# Tuning a minibinder against a DUF4258 protein

The target was a DUF4258 domain-containing protein from the bacterial phylum Planctomycetota. Its binding site combined an acidic helix and the loop after it with aromatic residues near the N-terminus. All structures and outcomes here were computed, and none was tested at the bench.

Target sequence: MPFYRYQWTRESEVHLAENGVTPEDFEEVVGDPDWVQSSRTTGRPIAFGATTTGKYLACVYELLDEVTVLPITAYEPDEG

Starting minibinder, 88 residues: NREERRRRLRRVRKFFIRKVNREERETGVFDPRAYEAFSKLLELLREGASLEEALRESAEYLRKLYEGDEEGRRRAMSLIEAAIKLLQ

In silico complex, binder last:
């Protein structure tokens, strides 16, 4: 179980809120993902997982160092 | 059974992540020791310890991790107890 520190900014919190995603939802997924892939466009990691609030999310982030996550965006992925 | 137990423990883990990260956001204090203590608790439960035994061992582990920081220890134990209520 990774121990992450999250560098939320006002801008990123607002951006995720526009998609209906709270920092808590984001952190549940990134801290305990079902799986992680790299974005084809940016190479950023995308963590996929469910939250205890009943959402299934794709969470895009950057690792600034071994323990520090910079949240970028999050959304509910399309059904495959 | 085993698969149901794994799902339940994983839900408890996600709930704990939510709680500890909320505490960090509100206080500004990053404390990985709470994660370490909770990980120990989950390991004990997966190995077959009773909840009572696992909580006792976790409390002892917290005392070692937080030697000299009673306020931090109480916060960490409170977060662990909140997550564990999902097993009860």
């Amino acid at each position: 179980m990774p121990f992450y520190r999250y560098q939320w900014t006002r801008e990123s919190e607002v951006h995720l809120a526009e998609n209906g995603v709270t920092p808590e939802d984001f952190e549940e997924v990134v801290g305990d993902p079902d799986w992680v892939q790299s974005s084809r466009t940016t190479g950023r990691p995308i963590a996929f997982g469910a939250t205890t609030t009943g959402k299934y999310l794709a969470c895009v982030y950057e690792l600034l160092d071994e323990v520090t996550v910079l949240p970028i965006t999050a959304y509910e992925p399309d059904e495959g | 059974n085993r698969e149901e137990r794994r799902r339940r423990l994983r839900r408890v883990r996600k709930f704990f992540i939510r709680k500890v990260n909320r505490e960090e956001r509100e206080t500004g204090v990053f404390d990985p020791r709470a994660y370490e203590a909770f990980s120990k608790l989950l390991e004990l439960l997966r190995e077959g310890a009773s909840l009572e035994e696992a909580l006792r061992e976790s409390a002892e582990y917290l005392r070692k991790l937080y030697e000299g920081d009673e306020e931090g220890r109480r916060r960490a134990m409170s977060l662990i107890e909140a997550a564990i209520k999902l097993l009860q």

In the starting model, the binder's first helix presented Arg10, Arg13, Lys14, Arg18 and Arg25 to the target's acidic side chains. Binder Phe30, in the following loop, and Tyr35, in helix 2, lay against the target's N-terminal stretch. Each design made two swaps in the best sequence so far, called the template.

## 1. R13M and F30Y

In summary, R13M with F30Y was a predicted setback. Binder Arg13 had rested against target Met1 and formed a salt bridge with target Asp32, while binder Phe30 lay on target Tyr4 and Arg5. Methionine cannot keep that salt bridge, which may have mattered, but the variant could not be placed reliably on the target. The starting design stayed the template.

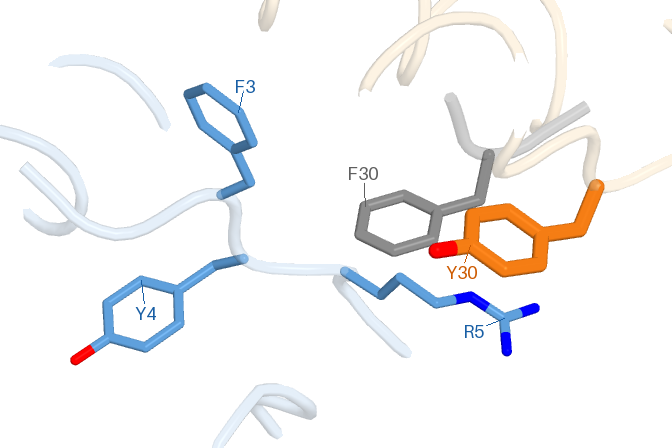
F30Y beside target Phe3, Tyr4 and Arg5, with the old side chain in gray, the new one in orange and target residues in blue. Dashes in these pictures mark polar contacts in a single prediction; the discussion ignores those that don't recur across predictions.

## 2. R11L and Y35G

Judged against the template, the R11L and Y35G variant had a far firmer predicted hold. Binder position 11, in helix 1, only grazed target Thr52 before and after. Binder Tyr35 had leaned on target Met1 and Phe3, whereas glycine just brushed Phe3.

The gains appeared elsewhere: binder Phe16 and Ile17 now met target Phe3, and binder Arg13 hydrogen-bonded to the backbone of target Gly31. Removing the bulky tyrosine may have let Phe3 settle against helix 1, although neither swap was tested alone. This design became the template.

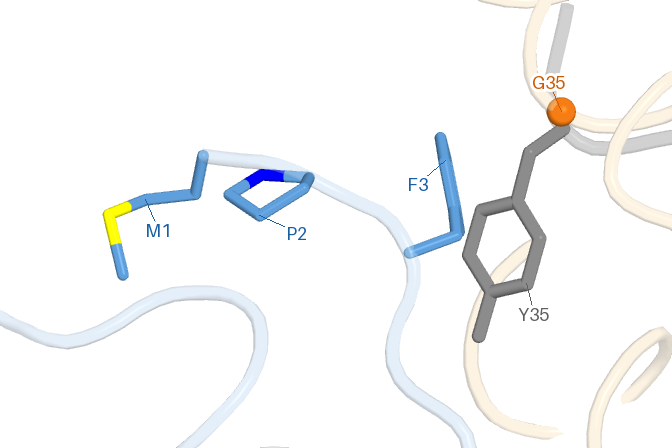
Y35G beside target Met1, Pro2 and Phe3.

## 3. T27S and E67R

With T27S and E67R in the binder, predicted affinity rose. Neither position 27, at the end of helix 1, nor position 67, in a loop, kept up contact with the target before or after. Trading glutamate for arginine made the binder more positive, which might suit an acidic partner, but the contacts did not explain the gain. Both swaps were kept.

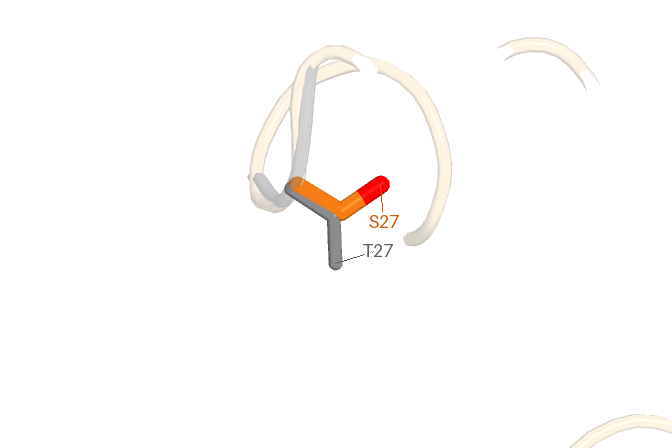
T27S, with no target residue near enough to be drawn.

## 4. R18Y and N21K

Against the template, the R18Y and N21K variant lost heavily on predicted affinity. Binder Arg18 had touched target Glu24 and formed salt bridges with target Asp25 and Glu28, and binder Asn21 had hydrogen-bonded to target Glu27. No trustworthy pose emerged for the variant. The swaps moved a positive charge one turn along helix 1, suggesting that side-chain placement mattered beyond net charge. Both were dropped.

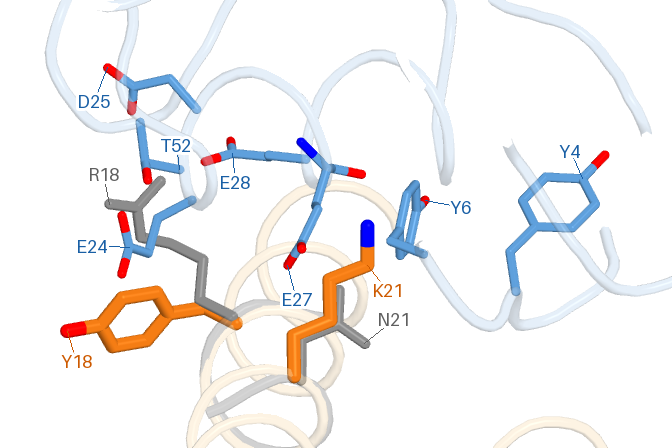
R18Y and N21K overlaid on the earlier pose, near target Glu24, Asp25, Glu27 and Glu28.

## 5. F30Q and G35F

When F30Q and G35F were introduced, the computed verdict for binding was severe impairment. Binder Phe30 had nestled against target Tyr4, Arg5 and Val67, and binder Gly35 had sat lightly beside target Phe3. Glutamine removed a flat, nonpolar surface, while the new phenylalanine may have crowded Phe3. With the variant's placement uncertain, either could have been responsible, and the template stood.

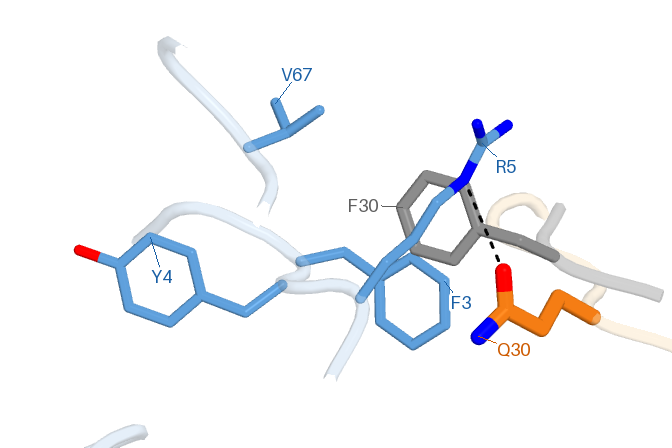
F30Q beside target Phe3, Tyr4, Arg5 and Val67.

## 6. I17N and R18F

The summary for I17N with R18F was a large predicted setback. Binder Ile17 had covered target Phe3 and Gly31, a job for which polar asparagine is poorly suited. Phenylalanine at binder position 18 could not replace the salt bridges to target Asp25 and Glu28. The variant gave no dependable pose, plausibly because helix 1 lost both nonpolar contact and charge, and it was discarded.

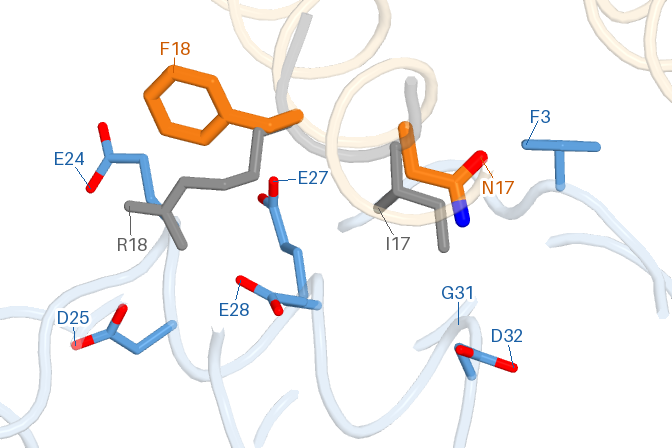
I17N and R18F overlaid on the earlier pose, near target Phe3, Asp25, Glu28 and Gly31.

## 7. R10N and F30P

Compared with the template, the R10N and F30P variant had a far looser modelled hold. Binder Arg10 had formed salt bridges with target Asp32 and Asp34 and hydrogen bonds to the target backbone at Asp32 and Pro33. Asparagine is shorter and uncharged. Proline removed the ring of Phe30 and would also have constrained the binder's loop. Both were plausible costs, but the pose was too uncertain to tell, and neither swap was kept.

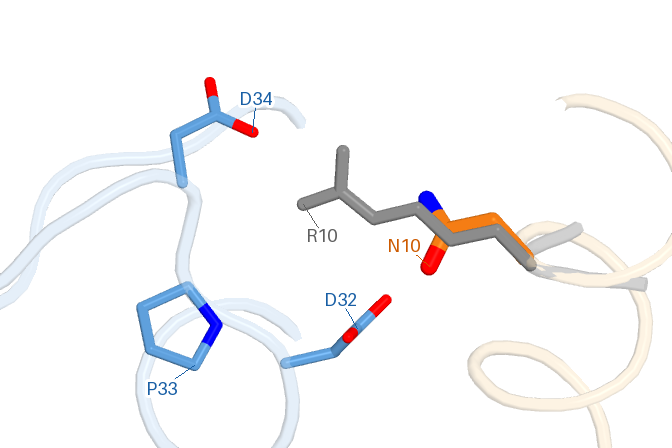
R10N overlaid on the earlier pose, near target Asp32, Pro33 and Asp34.

## 8. E24H and L62A

Once the binder carried E24H and L62A, its expected affinity rose. Binder Glu24, in helix 1, had skimmed target Tyr4, and histidine made no lasting contact. Position 62, in helix 3, made none in either form. However, binder Phe38 in helix 2 now reached target Phe3. A small shift of the helices or the loss of a negative charge could have helped, though the cause remained unclear. This became the template.

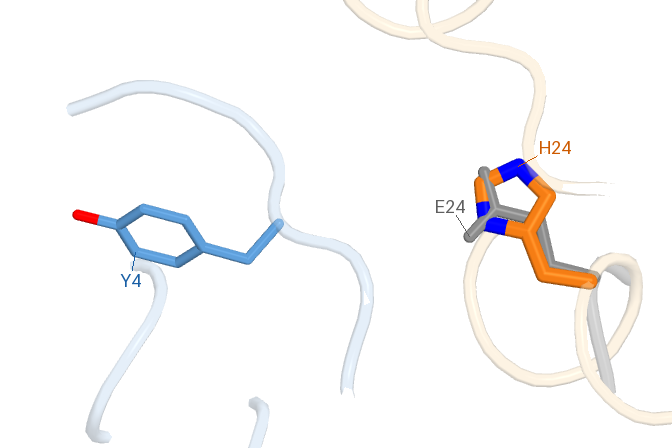
E24H beside target Tyr4.

## 9. G35K and L86A

Set against the template, G35K with L86A lost by a wide margin on predicted affinity. Binder Lys35 made more contact than glycine had, lying against target Met1 and Phe3 and hydrogen-bonding to the Met1 backbone. Yet binder Arg13 lost its hydrogen bonds to the target backbone at Met1 and Gly31, and binder Lys14 lost its salt bridge to target Glu28.

Position 86, in helix 4, stayed off the interface. Filling the space at position 35 may have displaced helix 1, although an indirect effect of L86A could not be excluded. The template was unchanged.

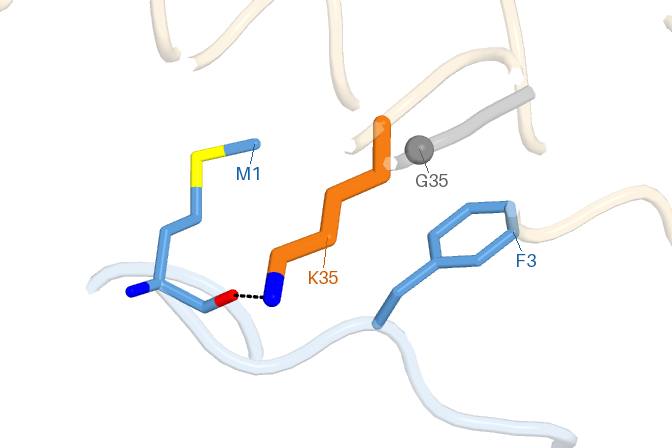
G35K beside target Met1 and Phe3.

## 10. R10Q and I17D

With R10Q and I17D introduced, the predicted verdict was strongly impaired binding. Binder Gln10 managed only hydrogen bonding to target Asp34, where arginine had engaged Asp32, Pro33 and Asp34. Binder Asp17 scarcely reached target Phe3 and Gly31, which isoleucine had covered. Binder Arg13 and Lys14 also lost salt bridges, to target Asp32 and Glu28 respectively. A less positive, less hydrophobic helix probably suited this surface poorly, and the pair was dropped.

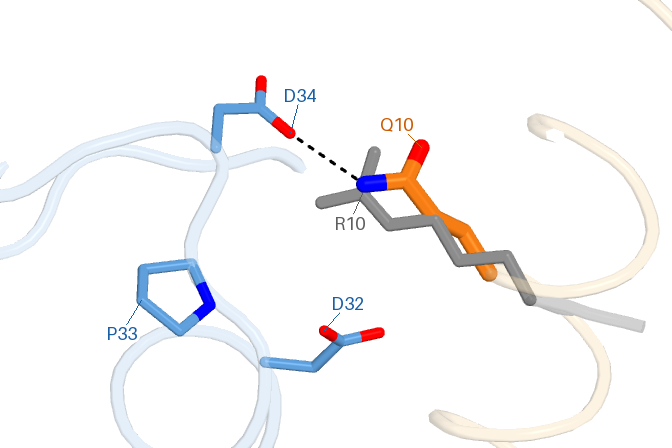
R10Q beside target Asp32, Pro33 and Asp34.

## 11. F15A and F30G

In short, F15A with F30G was a major predicted setback. Binder Phe15, in helix 1, had rested on target Thr52, and binder Phe30 on target Tyr4 and Arg5. Alanine and glycine offer little surface in place of those rings, and glycine may also have loosened the loop. No convincing bound arrangement was found, and the template stayed.

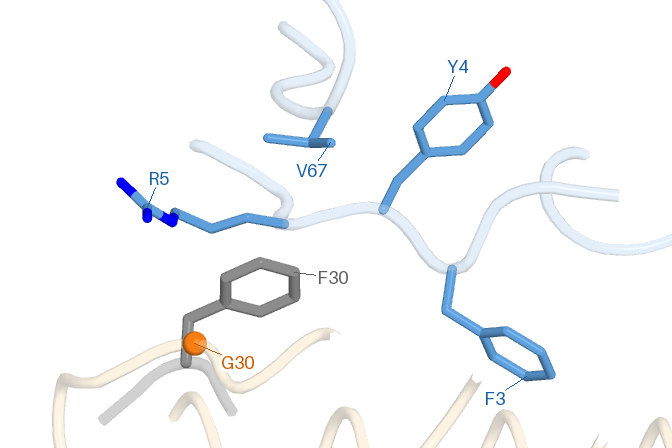
F30G beside target Phe3, Tyr4, Arg5 and Val67.

## 12. E43R and L87A

Judged against the template, E43R with L87A gave a firmer predicted grip. Neither position 43, in helix 2, nor position 87, in helix 4, consistently touched the target in either form. Binder Arg18 did gain close contact with target Glu28. As in design 3, a glutamate became an arginine away from the interface, so long-range attraction was a reasonable but unproven explanation. Both swaps entered the template.

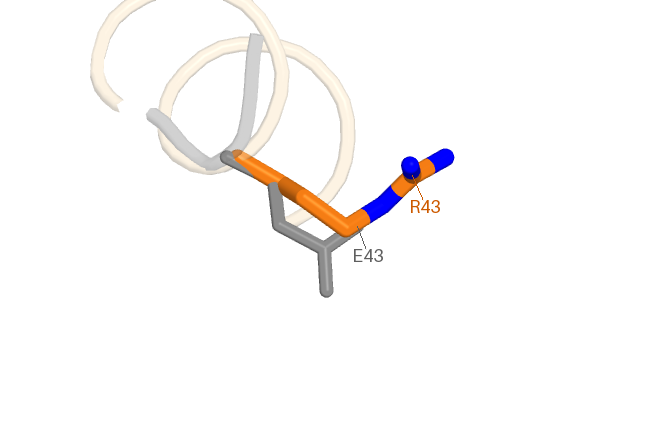
E43R, with no target residue within drawing distance.

## 13. F30M and R46Y

When the binder carried F30M and R46Y, its computed affinity fell sharply. Binder Met30 touched target Phe3, Tyr4 and Arg5, just as phenylalanine had, and position 46 in helix 2 remained out of contact. Binder Ile17 did lose its contact with target Phe3, but the contacts hardly accounted for so large a drop. Methionine's flexibility or the lost positive charge may have contributed. Neither swap was retained.

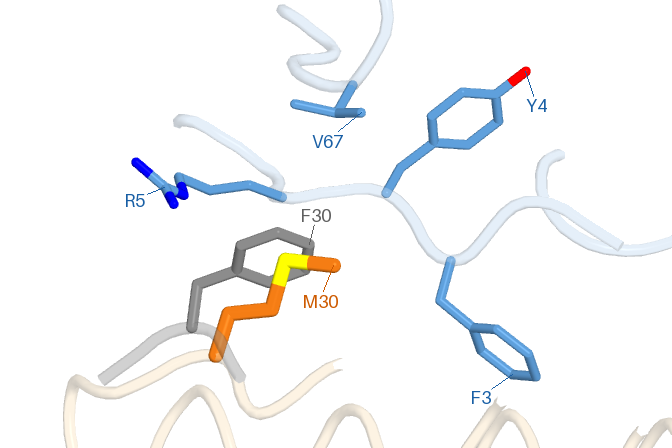
F30M beside target Phe3, Tyr4, Arg5 and Val67.

## 14. K14R and F16P

Against the template, the K14R and F16P variant lost badly on modelled affinity. Binder Lys14 had bridged target Glu28 and Asp32, touched target Thr52 and hydrogen-bonded to the backbone of target Ala50. Arginine kept the charge but brought a broader tip. Proline removed the Phe16 ring that had met target Phe3, and it tends to break helices. That made F16P the likelier culprit, though no reliable pose was available to check. The template stood.

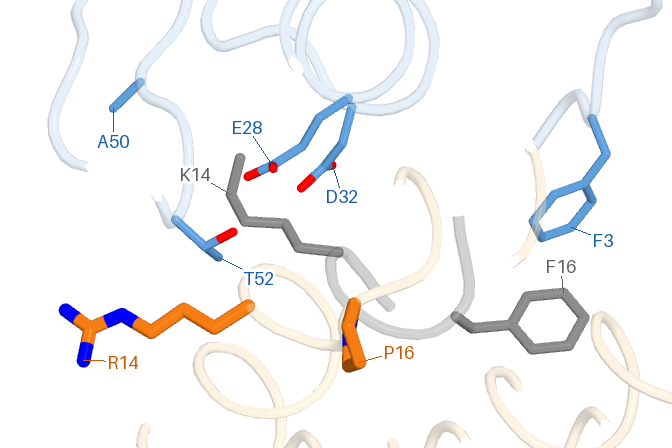
K14R and F16P overlaid on the earlier pose, near target Phe3, Glu28, Asp32, Ala50 and Thr52.

## 15. F16V and R25V

For F16V with R25V, the computed verdict on binding was severe impairment. Binder Phe16 had pressed against target Phe3, and binder Arg25 had paired with target Glu24 and Glu27. Valine is short, uncharged and not especially favorable in helices, so it probably replaced neither well. The variant could not be positioned with confidence and was set aside.

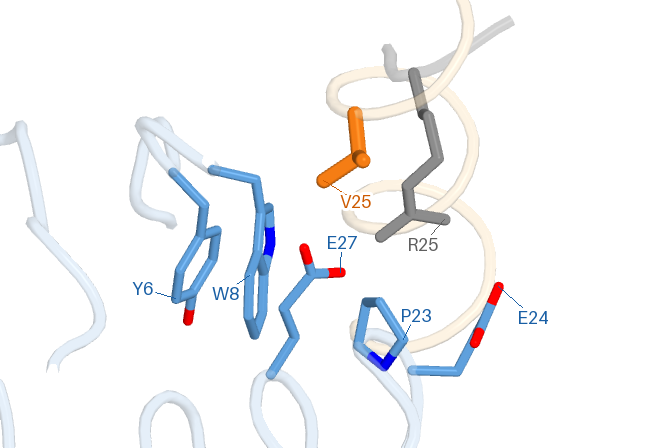
R25V overlaid on the earlier pose, near target Tyr6, Trp8, Pro23, Glu24 and Glu27.

## 16. F15L and F30Y

Summed up, F15L with F30Y was predicted to be a neutral change. Binder Leu15 only brushed target Thr52, where phenylalanine had sat more snugly. Binder Tyr30 kept the contacts with target Tyr4 and Arg5 and hydrogen-bonded to the backbone of target Phe3, while binder Arg13 slipped off target Met1.

Keeping the aromatic ring seemed tolerable, which cast more suspicion on R13M in design 1, although opposing effects could have cancelled here. The template was not replaced.

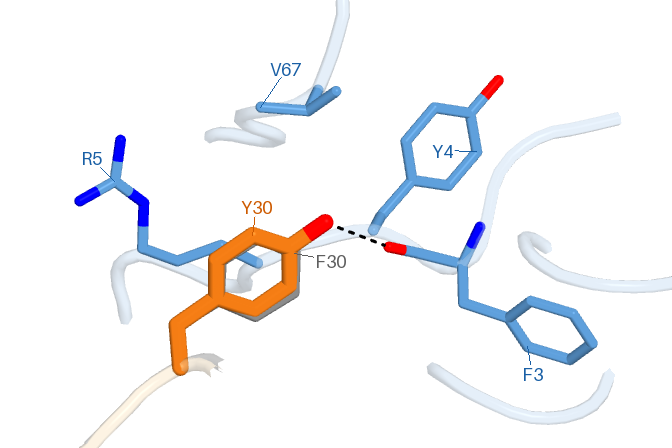
F30Y beside target Phe3, Tyr4, Arg5 and Val67.

## 17. R13Y and F30E

Relative to the template, the R13Y and F30E variant had a much looser predicted hold. Binder Tyr13 hydrogen-bonded to the target backbone at Pro2 and Gly31 but gave up the salt bridge to target Asp32. Binder Glu30 gained a salt bridge with target Arg5 while losing target Phe3 and Tyr4. Binder Lys14 also lost its bridge to target Glu28, and binder Ile17 came off target Phe3. The new polar contacts apparently did not repay these losses, and both swaps were dropped.

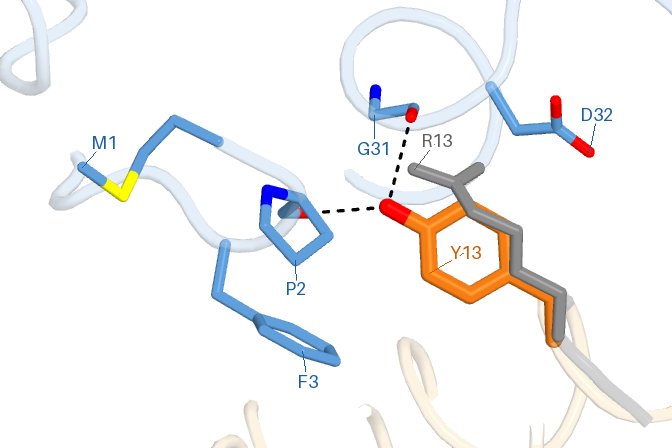
R13Y beside target Met1, Pro2, Phe3, Gly31 and Asp32.

## What this target wants

The best overall was design 12, predicted to bind far better than the start and modelled with a confident interface. It carried R11L, E24H, T27S, Y35G, E43R, L62A, E67R and L87A, none of which supplied a main contact itself.

Final sequence: NREERRRRLRLVRKFFIRKVNREHRESGVFDPRAGEAFSKLLRLLREGASLEEALRESAEYARKLYRGDEEGRRRAMSLIEAAIKLAQ

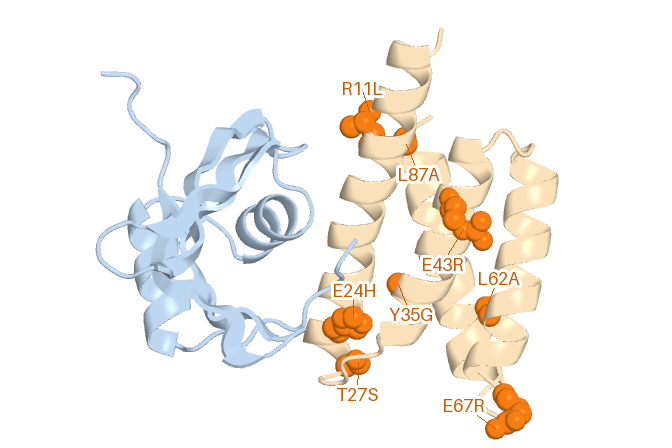
The final complex, with the target in pale blue, the binder in pale orange and side chains changed from the start as orange spheres.

The predictions favored a positive face on helix 1. Binder Arg10, Arg13 and Lys14 gathered around target Asp32, while binder Arg18, Arg25 and the neutral Asn21 addressed the target's acidic helix. They also favored nonpolar side chains around target Phe3, supplied by binder Phe16, Ile17 and Phe38, with glycine at position 35 apparently leaving room. Binder Phe15 covered target Thr52, and position 30 did best with an aromatic ring, phenylalanine or tyrosine, against target Tyr4 and Arg5. Away from the main contacts, replacing glutamates repeatedly accompanied gains.

Because swaps came in pairs, each single-position lesson remained an inference. Together, the predictions argued against removing the interface arginines, putting proline in helix 1, making position 17 polar, enlarging position 35 or giving up the ring at position 30, even when the replacement made new contacts of its own.